# Binder edits at a helical site on a phage head-tail connector protein

A phenylalanine, set between a glycine and a tyrosine, marks this site on the phage gp6-like head-tail connector protein from Paenibacillaceae. The binder is an 83-residue minibinder with three helices. All structures and binding effects described here come from computation, and none is an experimental measurement.

Target sequence: MAILTSNELIGFYAEFASWEPSRLGPVILRANVYVEGQVTVPDPVPLELKLAVAMVVKDMAQDRRLSSTKQGDYQETFSYVSNDPKVEGILNKYRKNRGQKLWMI

Starting binder: SEFDDAWVDLMLRMLPYLGEEALQGFLEARQRFAQRFVARMRREMARGMSEEEFERRFERALRRLYPAQRREFEEEAEEARRQ

Binder helices 1 and 2 flank that phenylalanine, target F12, while helix 3 reaches target E15 and S18. Edited positions always belong to the binder. Each design is built from and compared with the working design, the best so far, which is initially the starting binder.

## The surface around target G11 and F12

Design 1 combines D5E, R30W and A34G. D5 grazes target Y13 and K58, R30 rests on target G11 and hydrogen-bonds to its backbone, and A34 meets target A14. The modelled interaction gets much weaker. No reliable pose emerges, so new contacts cannot be assigned. A bulky tryptophan or a helix-loosening glycine could be responsible.

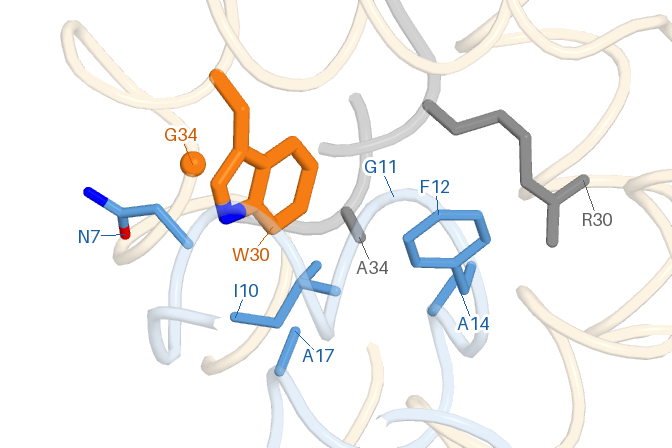
R30W and A34G overlaid on the starting pose near target G11 and A14, with old side chains gray, new ones orange and target residues blue. The close-ups each come from a single predicted structure, whose polar contacts are dashed; the description keeps to bonds found in a majority of the models.

Design 2 makes E2R, M11L and G25R, where only M11 has a steady partner, target F12. The set is predicted to be helpful, and it becomes the working design. L11 keeps the F12 contact, and neither arginine engages the target. Binder F58 and L62 gain target A14, while R30 loses its hydrogen bond. Leucine may suit the ring, or replacing glycine may steady helix 2, but no edit is tested alone.

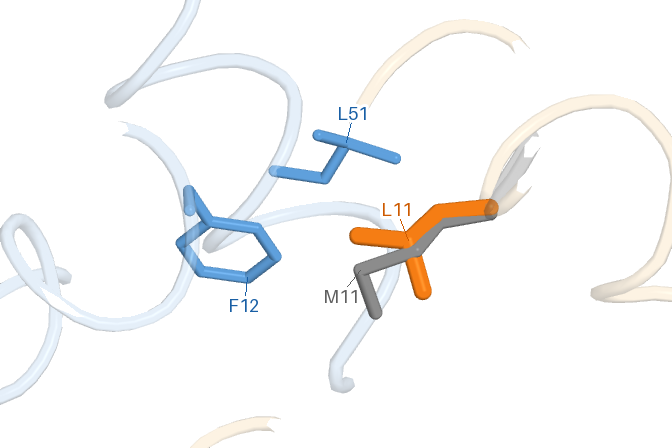
M11L beside target F12 and L51.

Design 3 carries L12I, L27Q and F54Y. L12 lies against target L51, M55 and K86, L27 against target G11, F12 and L47, and F54 against target S18. Together the edits are predicted to be very harmful. Q27 adds a hydrogen bond to the G11 backbone, but I12 loses L51, Y54 loses S18, and binder W7 leaves F12. The lost packing probably outweighs the new bond.

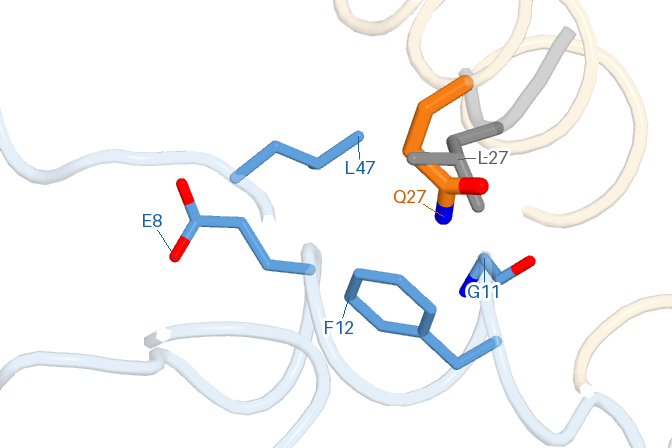
L27Q among target G11, F12 and L47.

## The flanks, from target E15 to K86

Design 4 introduces D4M, L27R and L62M. D4 touches target Y13 and A14 and hydrogen-bonds to the backbone of target A14 and E15. L27 spans target G11, F12 and L47, and L62 meets A14. The modelled interaction gets weaker. M4 only rests on E15, R27 trades L47 for target E8, and M62 hardly reaches A14. Methionine's side chain cannot replace the aspartate's hydrogen bonds, a plausible cost.

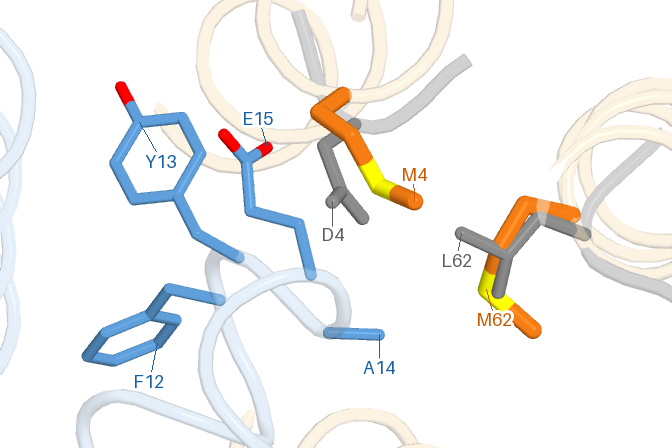
D4M and L62M near target Y13, A14 and E15.

In design 5 the edits are S1L, L12K and L15V. The S1 backbone bonds to target E15, L12 covers target L51, M55 and K86, and L15 touches target E48. The combination is predicted to be harmful. L1 keeps the bond and K12 keeps its neighbours, but K12 brings positive charge close to K86, and the shorter V15 falls away from E48. Repulsion and lost reach may both contribute.

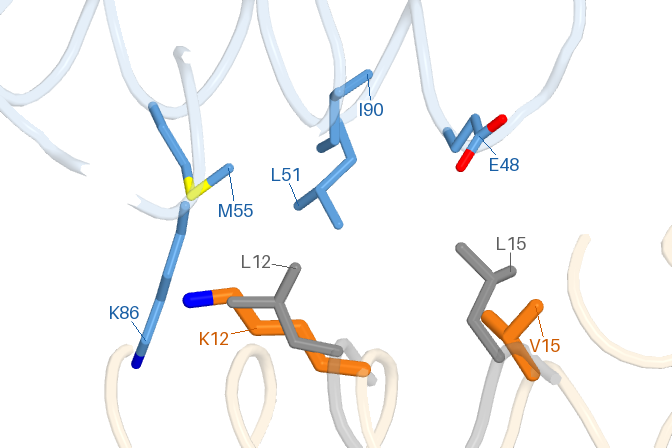
L12K and L15V facing target E48, L51, M55 and K86.

## The face from target I10 to S18

Design 6 brings together L27I, R30A and F58Y. L27 and R30 both meet target G11, and F58 lies on target A14 and E15. A much weaker modelled interaction results. I27 keeps the leucine's partners and Y58 adds a hydrogen bond to the A14 backbone, but A30 scarcely reaches G11. Binder Q31 and Q35 both lose target I10, suggesting that helix 2 sits less closely.

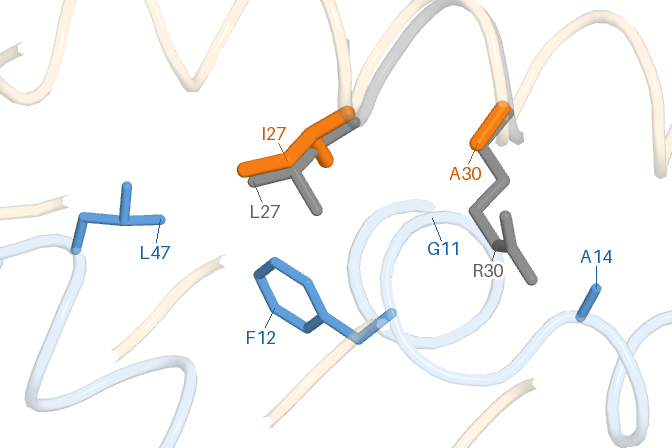
L27I and R30A near target G11, F12 and A14.

Design 7 pairs L27I, at the leucine over target G11, F12 and L47, with V38P and L62F. V38 touches target A17 and S18, and L62 touches target A14. These edits are predicted to be very harmful. I27 again holds its contacts, whereas P38 and F62 have no steady ones. Proline lacks a backbone NH and probably distorts helix 2.

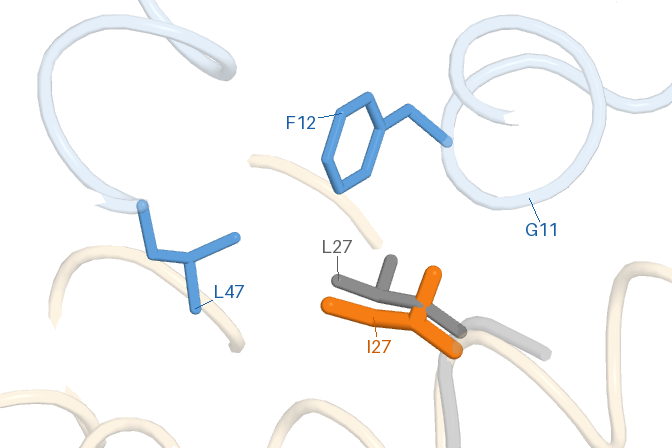
L27I against target G11, F12 and L47.

Design 8 contains L12H, L27F and F58A, replacing side chains that touch target M55, F12 and A14, respectively, among others. The modelled interaction weakens. F27 extends to target E8, but H12 loses M55, A58 makes no steady contact, and the salt bridge from binder D9 to target K86 disappears. Extra bulk at position 27 apparently does not offset these losses.

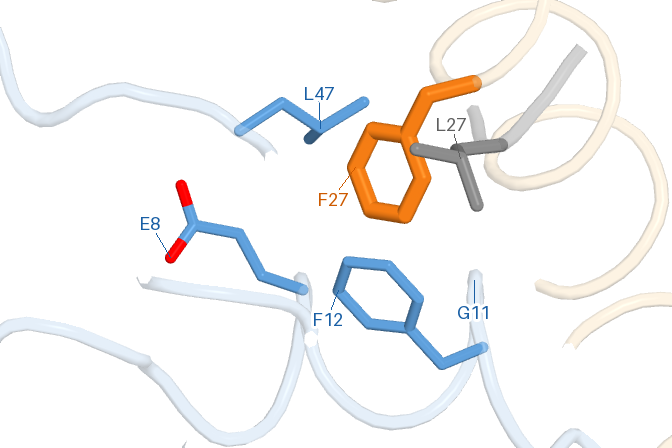
L27F beside target E8, G11, F12 and L47.

Design 9 applies S1D, D9W and L27T. S1 bonds to target E15, D9 pairs with target K86, and L27 reaches target G11, F12 and L47. The prediction is that the set is harmful. D1 loses the bond, W9 merely leans on K86, and T27 gives up L47. The lost polar pairings, with a new acid near E15, are a possible cause.

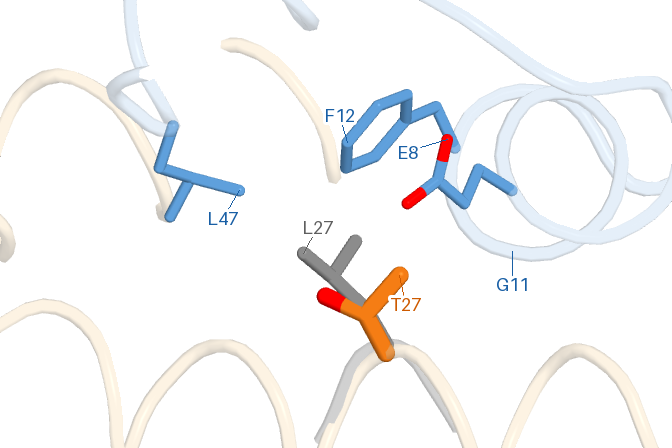
L27T near target G11, F12 and L47.

Design 10 makes A34Q, V38I and F54S. A34 sits on target A14, V38 on target A17 and S18, and F54 on S18. Here the modelled interaction gets much weaker. Q34 adds packing and a backbone hydrogen bond at target I10, yet I38 and S54 both lose S18. Uncovering that serine may cost more than the new contacts return.

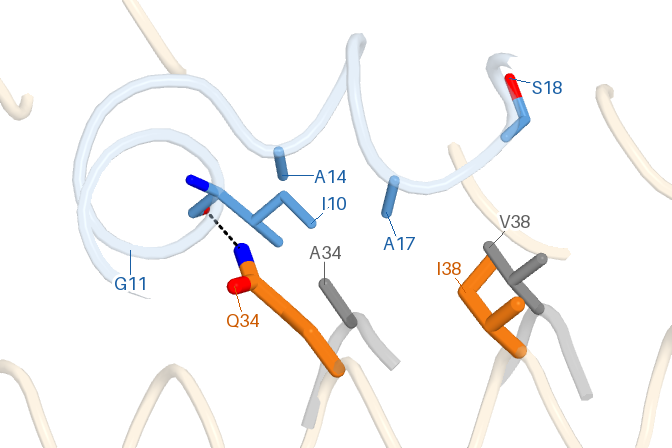
A34Q and V38I along target I10, A14, A17 and S18.

Design 11 comprises D4F, E20M and F54T. Binder D4 bonds to the backbone of target A14 and E15, binder E20 to that of target L47, and F54 touches target S18. The edits are predicted to be strongly harmful. F4 and M20 retain packing but no hydrogen bonds, T54 loses S18, and binder W7 leaves target F12. Hydrophobic side chains seem poor substitutes where exposed backbone offers polar partners.

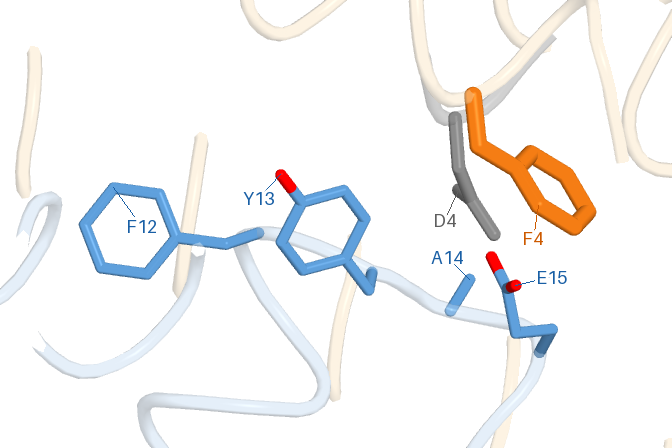
D4F near target Y13, A14 and E15.

## Around target F12, N7 and L47

Design 12 combines W7F, Y17I and L27A. W7 touches target F12 and bonds to the backbone of target G11, Y17 has no steady partner, and L27 covers G11, F12 and target L47. The modelled interaction gets stronger, and this becomes the working design. F7 keeps F12 without the bond, A27 keeps G11 and F12, and I17 makes no steady contact. Binder L11 gains target L51, while binder L12 loses target K86. Smaller side chains may let the helices settle around G11 and F12, though the credit cannot be divided.

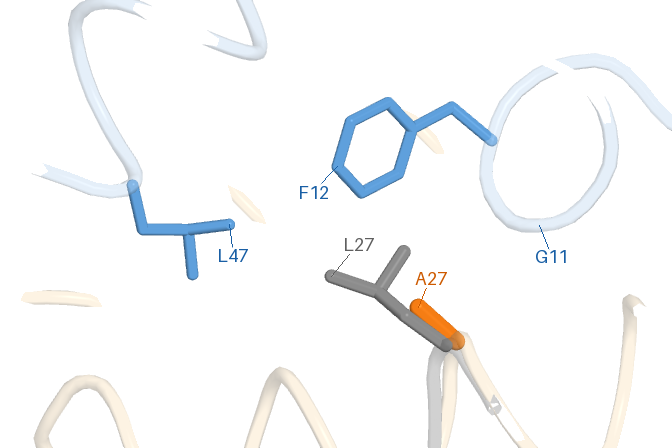
L27A near target G11, F12 and L47.

Design 13 carries S1A, F7I and F58Y. S1 bonds to target E15, F7 meets target F12, and F58 covers target A14 and E15. This set is predicted to be very harmful. A1 keeps the backbone bond and Y58 again bonds to A14, but I7 only brushes F12. Losing ring-to-ring packing is a likely cost, although tyrosine at 58 also appears in the much weaker design 6.

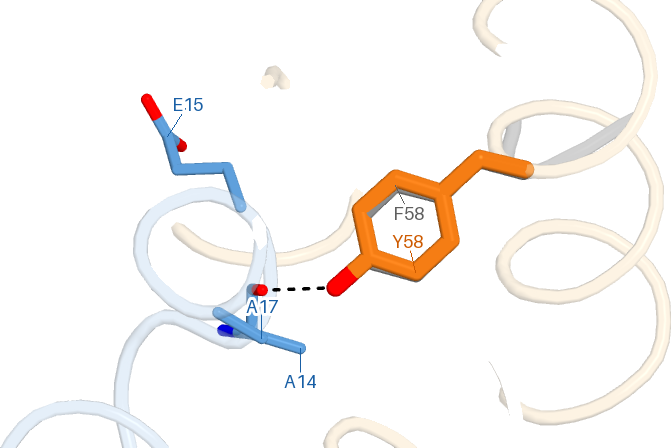
F58Y beside target A14, E15 and A17.

Design 14 introduces Q24E, R30H and Y66F. Q24 now touches target L47, R30 only skims target G11, F12 and A14, and Y66 has no steady partner. The edits are predicted to be harmless but bring no clear gain, so they are not kept. H30 bonds to the G11 backbone and rests on G11 and A14, E24 nearly loses L47, and F66 stays uninvolved. These changes may be minor or may cancel.

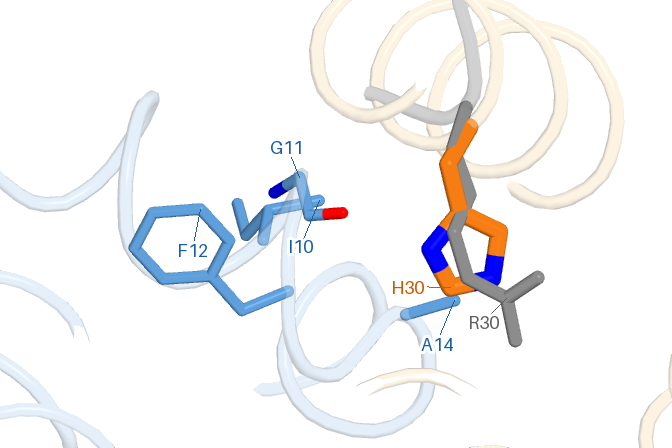
R30H near target G11, F12 and A14.

Design 15 consists of F7W, Q31L and F54L. F7 contacts target F12, Q31 target N7 and I10, and F54 target S18. A weaker modelled interaction follows. W7 regains its bond to target G11 and L31 keeps both partners, but L54 loses S18. Every replacement tried at 54 drops that contact, which suggests a role for the phenylalanine, though other edits always accompany it.

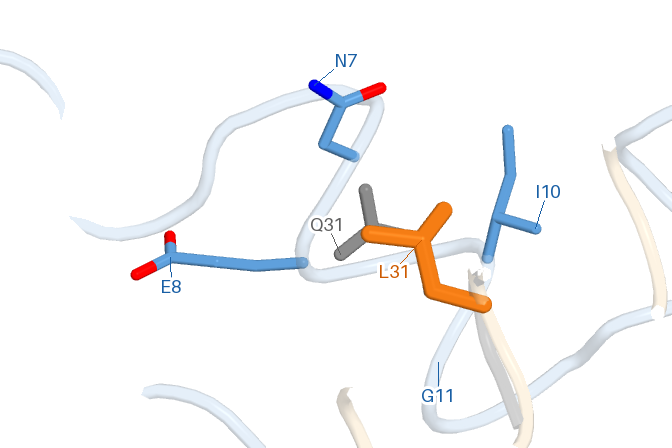
Q31L beside target N7 and I10.

Design 16 makes F3Y, I17V and Q24T, of which only Q24 has a steady partner, target L47. The modelled interaction is essentially unchanged, and the working design stands. Y3 and V17 make no steady contact, and T24 just grazes L47, so that contact appears dispensable.

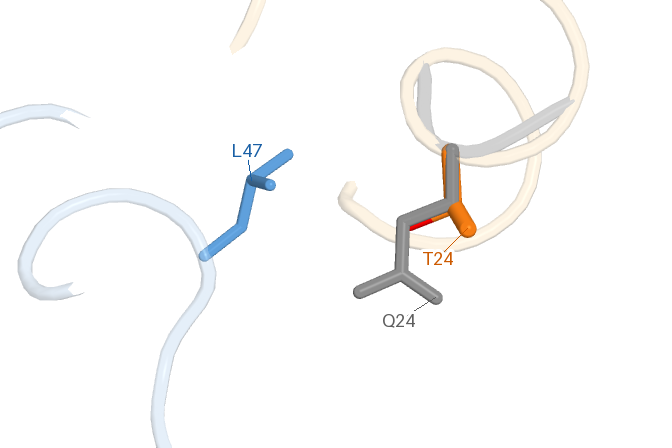
Q24T next to target L47.

## The whole interface

Design 12 is the best overall, with a confidently modelled interface and stronger predicted binding than the starting binder. It carries E2R, W7F, M11L, Y17I, G25R and L27A.

Final binder: SRFDDAFVDLLLRMLPILGEEALQRFAEARQRFAQRFVARMRREMARGMSEEEFERRFERALRRLYPAQRREFEEEAEEARRQ

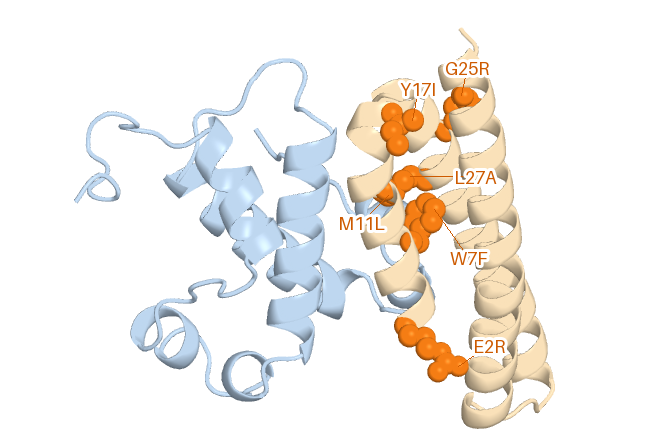
The final complex, with the target pale blue, the binder pale orange and side chains that differ from the start as orange spheres.

Because the edits come in groups, preferences at single positions are inferences. The predictions favor hydrophobic cover for target F12, L51 and M55, supplied by an aromatic ring at binder position 7 with V8, L11 and L12. Over target G11, alanine at 27 suffices, and none of the larger replacements appears in an improved design. Along target A14 to S18, they favor keeping small A34 and nonpolar V38, F54, F58 and L62.

Among polar contacts, the predictions favor retaining binder D4 and E20, which bond to the target backbone at A14, E15 and L47. Binder S1, Q35 and R42 also hold target E15, N7 and E20, respectively. The changes to avoid are positive charge beside target K86, proline or glycine in the contacting stretch of helix 2, hydrophobic replacements for D4, and new hydrogen bonds gained at the expense of packing on target F12 or S18.